# Shaping a minibinder interface against TsaE

The starting design was an 80-residue minibinder modelled against TsaE, a bacterial tRNA threonylcarbamoyladenosine biosynthesis protein. Every structure and outcome described here was computed, and none rests on a measurement.

Target sequence: MRLGEELGREALPGAVYALTGELGAGKTVIAKGIARGLMIPDEITSPTFTLLEIYRGRLPLYHFDLYRIARADEFDELGFEEYWYGDGVSIIEWADNAAGLLPNSAVRVLSEYAGPHARRITIEHPGD

Starting binder sequence: GPDMVPYEDAGEGVTLYLVIEDGVVIEVRALAADGTLLKSATREADGVLRNVIIDADDSQEVIRKFREAARNELPRPRRQ

Backbone model:
Amino acid sequence: MRLGEELGREALPGAVYALTGELGAGKTVIAKGIARGLMIPDEITSPTFTLLEIYRGRLPLYHFDLYRIARADEFDELGFEEYWYGDGVSIIEWADNAAGLLPNSAVRVLSEYAGPHARRITIEHPGD
Amino acid sequence: GPDMVPYEDAGEGVTLYLVIEDGVVIEVRALAADGTLLKSATREADGVLRNVIIDADDSQEVIRKFREAARNELPRPRRQ
Repeated sequence: MRLGEELGREALPGAVYALTGELGAGKTVIAKGIARGLMIPDEITSPTFTLLEIYRGRLPLYHFDLYRIARADEFDELGFEEYWYGDGVSIIEWADNAAGLLPNSAVRVLSEYAGPHARRITIEHPGD
Repeated sequence: GPDMVPYEDAGEGVTLYLVIEDGVVIEVRALAADGTLLKSATREADGVLRNVIIDADDSQEVIRKFREAARNELPRPRRQ
């Protein structure tokens, strides 16, 4: 959670965090941390069936869950990627399902199980 | 081989190190006092900064210092 809080605290308008990893590997914990770093008062939940939930903190949070997206063109037809280029912070769970559509600026966060009390988190910040 | 040089005491028993090969910083590491690797950062040839964090229970100060060191000390590729 503390890593997610730091990501949320430092986020600028237009930030995109693409979260990937094994089921149960803590992706939602990172997303909740980001929301806390954005000072969002709500307890966020993954929008697996609604695809997008919007919250308000020091910046808008656009929380996507692409679990149900089988092909990237299905997502593209919904027009949701305009949020990624907007004024808020986007969290994208199951981002591999739209990998070709992600902005080049997306910060990729991979969370993997490393033990009962441990996670291995890999963060890739795009180059300048 | 590469040299590992102390860089900064990040607190909580964690020390940051620079890994230097041929005068170039190629990796930033955060190690616990017992030598356990907690965090590692490298920069890829395309400029991507890659951080691997094995335990996320560290204080926000340790996390911030590690990420700042990685951002500042790993050379960026030339833009030409």

The binder's fifth strand lay alongside a target strand, with Leu49, Asn51 and Ile53 forming backbone hydrogen bonds to the target's His125, Ile123 and Ile121, respectively. Nearby, the binder's helix met a target helix, placing Ile63 against the target's Arg2 and Leu3. Binder Arg50, Arg67 and Arg76 formed salt bridges with target Glu124, Glu10 and Asp128, respectively. Each new design was made from, and compared with, the best one so far, called the incumbent.

## The paired strand and neighbouring loops

The first substitution, S59W, put a bulky tryptophan in place of a loop serine that grazed the target's Arg2. This design was predicted to bind far more weakly than the start. It could not be placed reliably on the target, perhaps because the large ring was hard to accommodate just before the binder's helix.

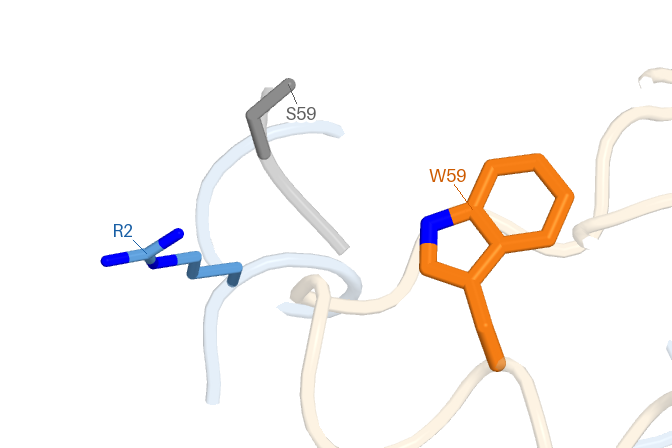
S59W near target Arg2, overlaid on the earlier pose, with the old side chain gray, the new one orange and the target blue. In every panel, a dashed line is a polar contact in that particular model; the text follows the consensus of the predictions, so the two can differ.

The next design combined G47S, I53Q and R64K. Gly47 had brushed the target's His125, Pro126 and Gly127, and Arg64 its Glu6, while Ile53 had rested on its Leu3 and paired with its Ile121. The result was a much poorer predicted binder, with no dependable binding arrangement. A polar amide may suit Leu3 less well than isoleucine does, though the substitutions were not tested separately.

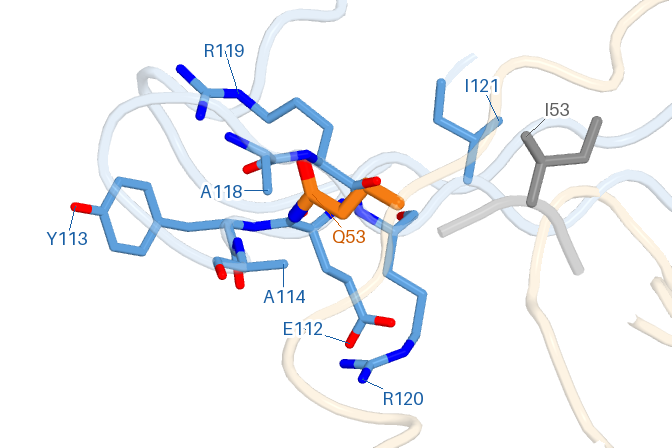
I53Q overlaid on the earlier pose, with target residues including Arg119, Arg120 and Ile121.

R50I, V52A and R79V came together. Arg50 had lain against the target's Thr122 while bridging to Glu124, Val52 had leaned on target Arg120, and Arg79 had just reached target Asp128. Predicted binding was far weaker, and the binder's position became uncertain. Losing a charge pair while shrinking a nearby side chain could have left the strand poorly supported.

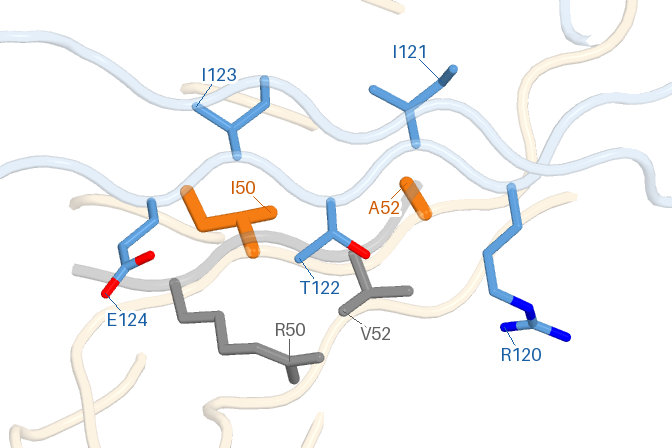
R50I and V52A beside the target strand from Arg120 to Glu124.

Another design joined I54K and Q60M with R79V. Gln60 had hydrogen-bonded to the target's Glu5, whereas Ile54 had only skimmed its Ala118 to Arg120, and Arg79 its Asp128. This was a poorer predicted binder. No trustworthy complex emerged, so repulsion between Lys54 and the target's arginines remained only a possible cause.

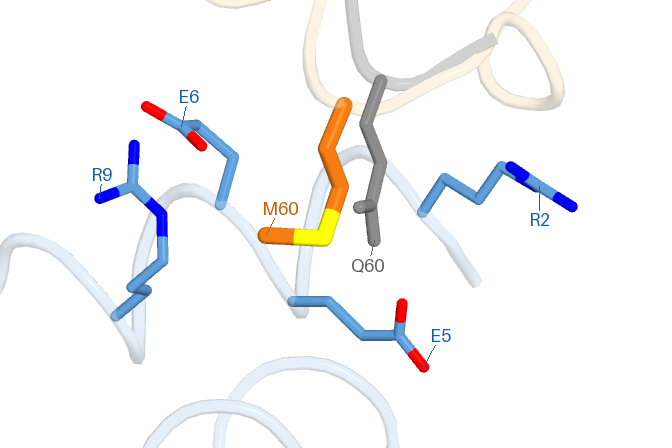
Q60M with target Arg2, Glu5, Glu6 and Arg9.

L49K and R64I replaced a leucine whose backbone paired with target His125 and an arginine in light contact with target Glu6. The design was predicted to bind much more weakly, leaving the start as the incumbent. Its placement was unresolved. Lysine can make the same backbone bonds as leucine, so the old contacts offered no clear explanation.

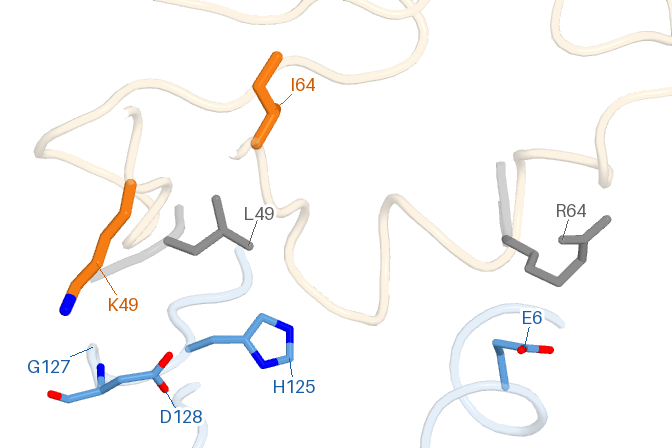
L49K and R64I overlaid on the earlier pose, with target Glu6, His125, Gly127 and Asp128.

## Where the helices meet

R67F changed a single helix residue, which had formed a salt bridge with target Glu10 and a hydrogen bond with target His125. This design was predicted to bind far more tightly and became the incumbent.

Phe67 nestled against the target's Leu3, Glu6, Leu7 and Ile123. Binder Ile63 and Arg64 also settled against Glu6, and Gln60 gained a hydrogen bond to it. The ring probably covered a largely nonpolar patch between the target's helix and strand. Burying such a surface can be worth more than exposed polar bonds, which must compete with water.

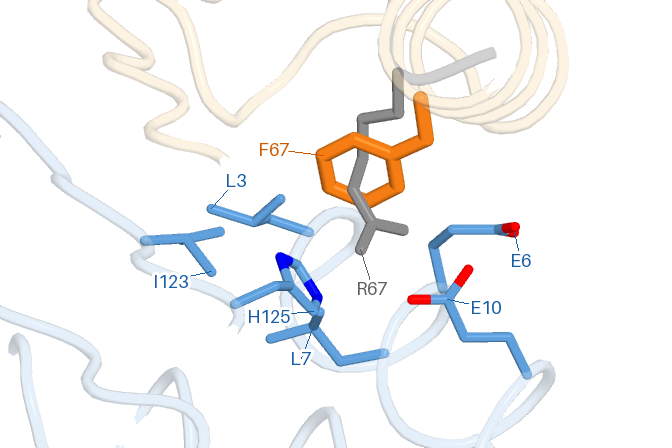
R67F among target Leu3, Glu6, Leu7, Glu10, Ile123 and His125.

## Side chains along the strand

With Phe67 carried forward, L49E, V52S and S59Y altered the residues that had paired with target His125, rested on target Arg120 and grazed target Arg2, respectively. A far poorer predicted binder resulted, without a reliable bound structure. Glutamate and serine generally favour strands less than the residues they replaced, which may have loosened the pairing.

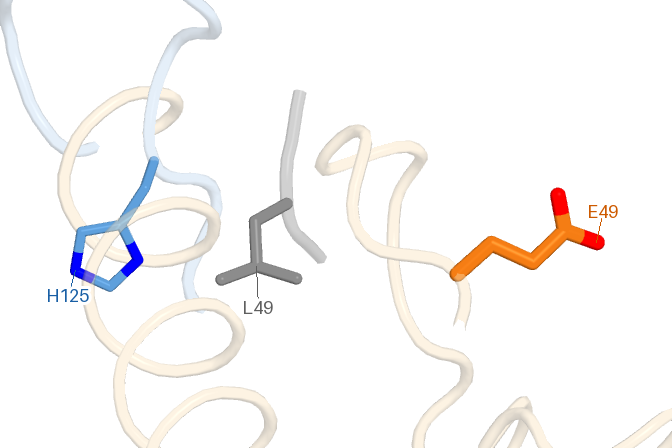
L49E near target His125, overlaid on the earlier pose.

R50M and I54K followed. Arg50 had contacted the target's Thr122 and formed the salt bridge with Glu124, while Ile54 had lightly met its Arg119. The design was predicted to bind far more weakly and found no convincing position. Methionine keeps much of arginine's reach but lacks its charge, so the missing bridge was a plausible cause, as was a lysine near the target's arginines.

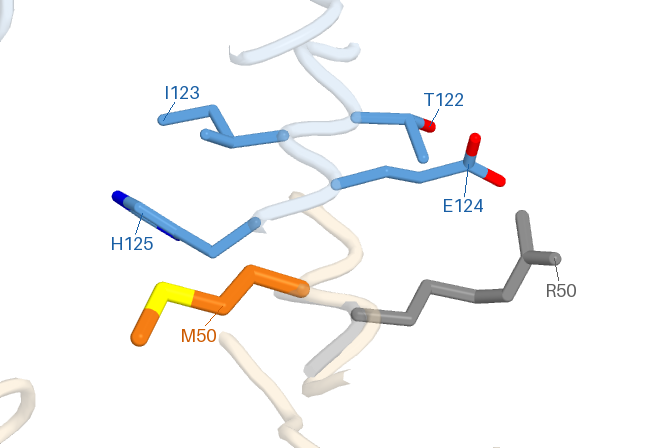
R50M overlaid on the earlier pose, beside target Thr122 to His125.

## The start of the helix and its surroundings

A56Q and Q60L replaced a loop alanine that had touched target Leu3 and the glutamine bonded to target Glu6. The pair gave a better predicted binder, and both were carried forward. Gln56 made no lasting target contact, while Leu60 lay against the target's Arg2, Glu5 and Glu6. Leucine may have fitted the hydrocarbon portions of those charged side chains, although an effect of Gln56 on the loop was also possible.

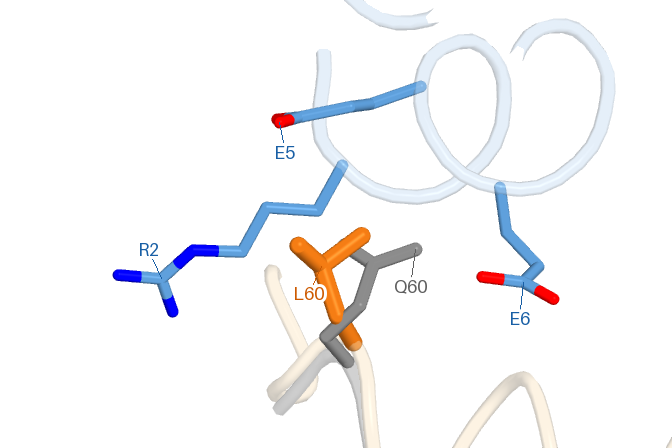
Q60L with target Arg2, Glu5 and Glu6.

I54T and L60P then changed an isoleucine resting on target Arg120 and the leucine spanning target Arg2, Glu5 and Glu6. Predicted binding was weaker than the incumbent's. Thr54 still met Arg120, but Pro60 kept only Arg2. That reduced contact, or proline's constraint on the helix backbone, could account for the decline, though Thr54 may have contributed.

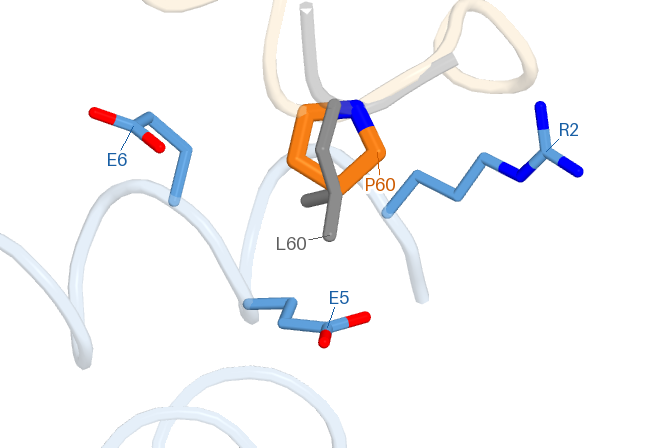
L60P with target Arg2, Glu5 and Glu6.

In the design carrying I53Q and D57Q, the outgoing isoleucine had contacted target Leu3 and paired with Ile121, and the aspartate's backbone had hydrogen-bonded to target Arg2. It was a much poorer predicted binder, with no well-defined complex. This second setback involving Gln53 suggested a need for a nonpolar side chain there, without isolating it.

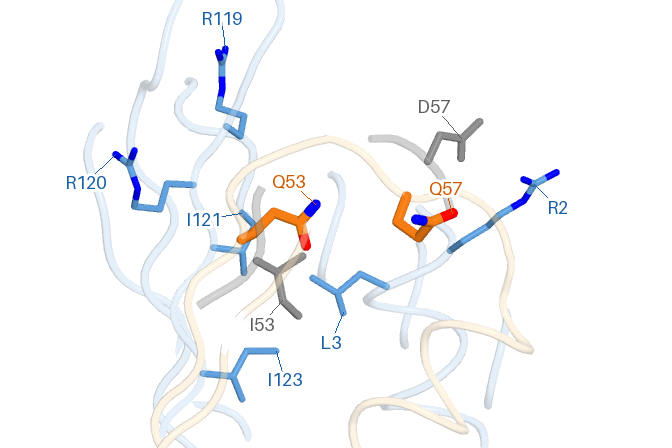
I53Q and D57Q overlaid on the earlier pose, with target residues including Arg2, Leu3 and Ile121.

E44L, V48T and L60Q were made together. Glu44 had lacked a persistent target contact, Val48 had leaned on target Glu124, and Leu60 had covered target Arg2, Glu5 and Glu6. Predicted to bind more tightly, this design became the incumbent.

Leu44 grazed Glu124, and Thr48 kept valine's contact with it. The restored Gln60 lay against Arg2 and hydrogen-bonded to that residue's backbone and to Glu6, while binder Ile53 gained packing against target Ile121. Threonine offers a strand-friendly branched shape with a hydroxyl that may suit an acidic neighbour, but no single substitution could be credited.

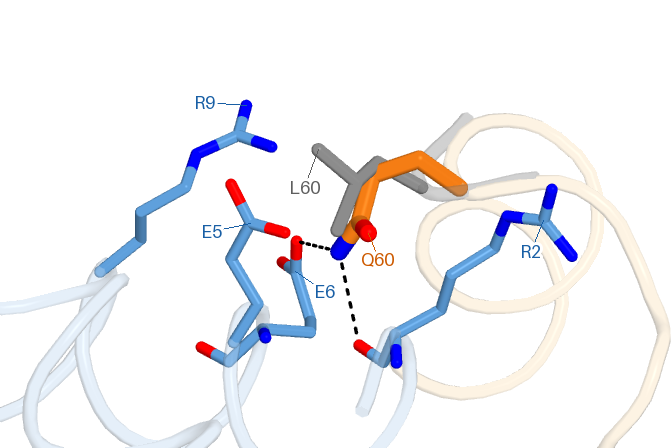
L60Q with target Arg2, Glu5, Glu6 and Arg9.

Q60A alone trimmed away the amide that had bonded to target Arg2 and Glu6. Predicted binding was essentially unchanged, and the incumbent stayed. Ala60 only brushed Arg2, and binder Ile53 lost its packing against Ile121. Glutamine's hydrogen bonds apparently added little net benefit, perhaps because water could replace them. This also hinted that the earlier gains involving position 60 owed something to the accompanying substitutions.

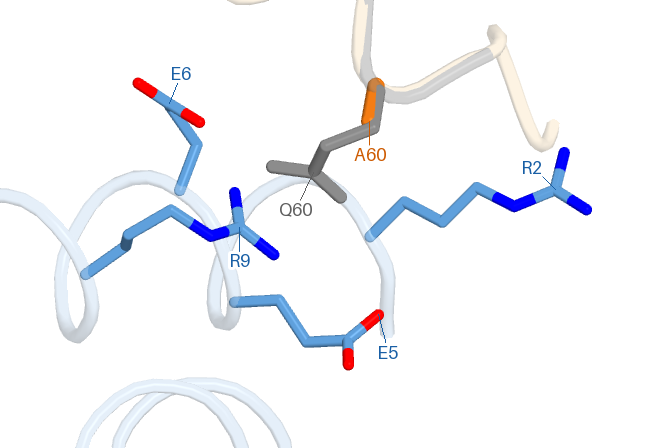
Q60A with target Arg2, Glu5, Glu6 and Arg9.

## Between the target's helix and strand

I53E and Q60K placed charges where isoleucine had contacted target Leu3 and Ile121 and glutamine had bonded to target Arg2 and Glu6. The design was predicted to bind far more weakly.

Glu53 kept the backbone bond and the Leu3 contact but no longer packed against Ile121, and Lys60 scarcely reached Arg2. New contacts from binder Ile54 to target Arg120 and from binder Asp57 to target Arg2 did not compensate. A carboxylate beside nonpolar residues was probably costly, and lysine near Arg2 may have added repulsion.

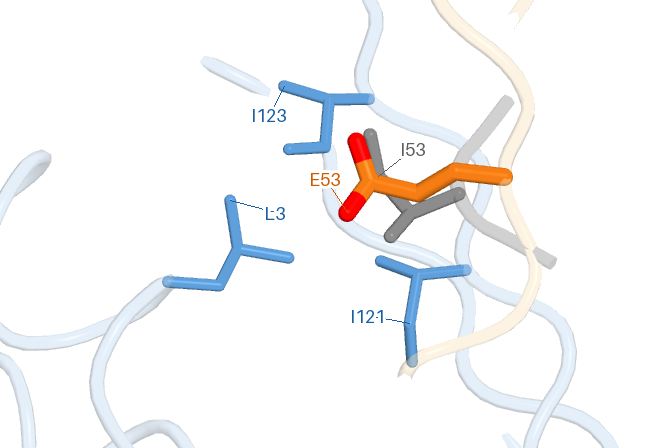
I53E with target Leu3, Ile121 and Ile123.

D58A and F67R replaced a loop aspartate that had grazed target Arg2 and the ring seated against target Leu3, Glu6, Leu7 and Ile123. This made a far poorer predicted binder. Ala58 had no stable target contact, and Arg67 regained the Glu10 salt bridge. Elsewhere, Ile53 lost its packing against target Ile121, Ile63 its packing against target Arg2, and Gln60 its bond to the Arg2 backbone. Given the earlier effect of R67F alone, removing the ring was the likely cause.

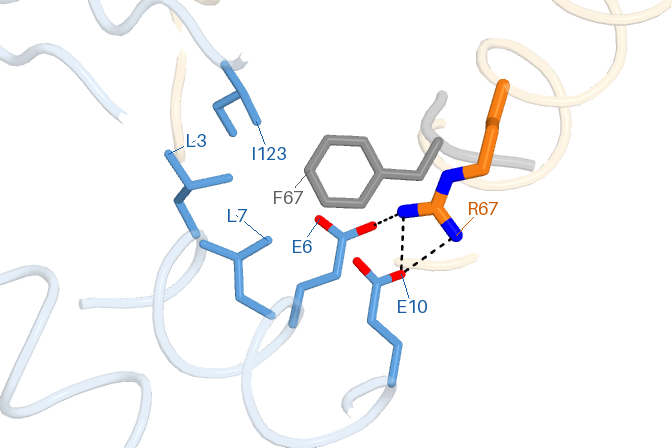
F67R among target Leu3, Glu6, Leu7, Glu10 and Ile123.

T48L was also paired with F67R, changing the threonine against target Glu124 and the phenylalanine on the patch around target Leu7. Predicted binding was much weaker, and the binder could not be positioned with confidence. The shared loss of Phe67 was the simplest explanation, leaving the effect of Leu48 unknown.

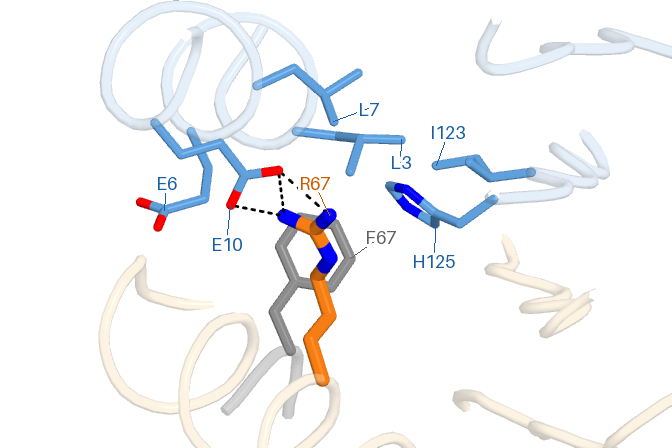
F67R with target Leu3, Glu6, Leu7, Glu10, Ile123 and His125.

## The interface as a whole

The best design overall carried E44L, V48T, A56Q and R67F, with position 60 back at its original glutamine. It was predicted to bind far more tightly than the start, and its interface was modelled with confidence.

Final binder sequence: GPDMVPYEDAGEGVTLYLVIEDGVVIEVRALAADGTLLKSATRLADGTLRNVIIDQDDSQEVIRKFFEAARNELPRPRRQ

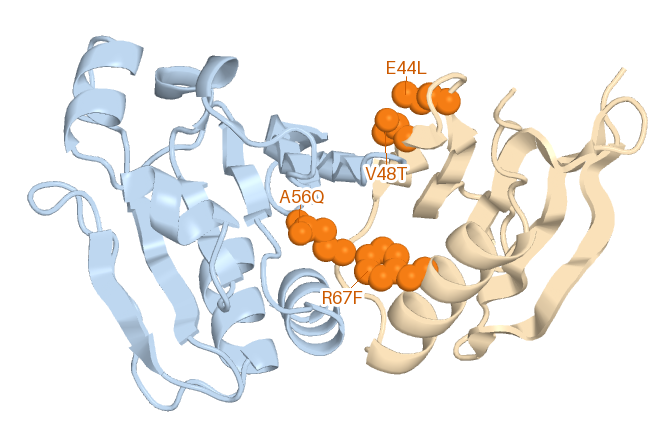
The final complex, with the target pale blue, the binder pale orange and side chains that differ from the start as orange spheres.

The predictions favoured a binder that paired a strand with the target's strand and covered the adjoining nonpolar surface. The clearest preference was phenylalanine over arginine at binder position 67, against target Leu3, Leu7 and Ile123. Binder Ile53 and Ile63 completed this nonpolar cover, while Arg71 supplied a salt bridge to target Glu10.

Along the binder's strand, the favoured pattern kept backbone pairing at Leu49, Asn51 and Ile53, a positive Arg50 facing target Glu124, and branched side chains at 48 and 52, although the evidence came from combined substitutions. Position 60 was more permissive, with alanine doing about as well as glutamine. The predictions argued against arginine at 67 and, less directly, against polar or charged residues at 49 and 53, small residues at 52, loss of the charge at 50, lysine at 54, tryptophan or tyrosine at 59, and proline at 60. Among these latter changes, only tryptophan at 59 was tested alone.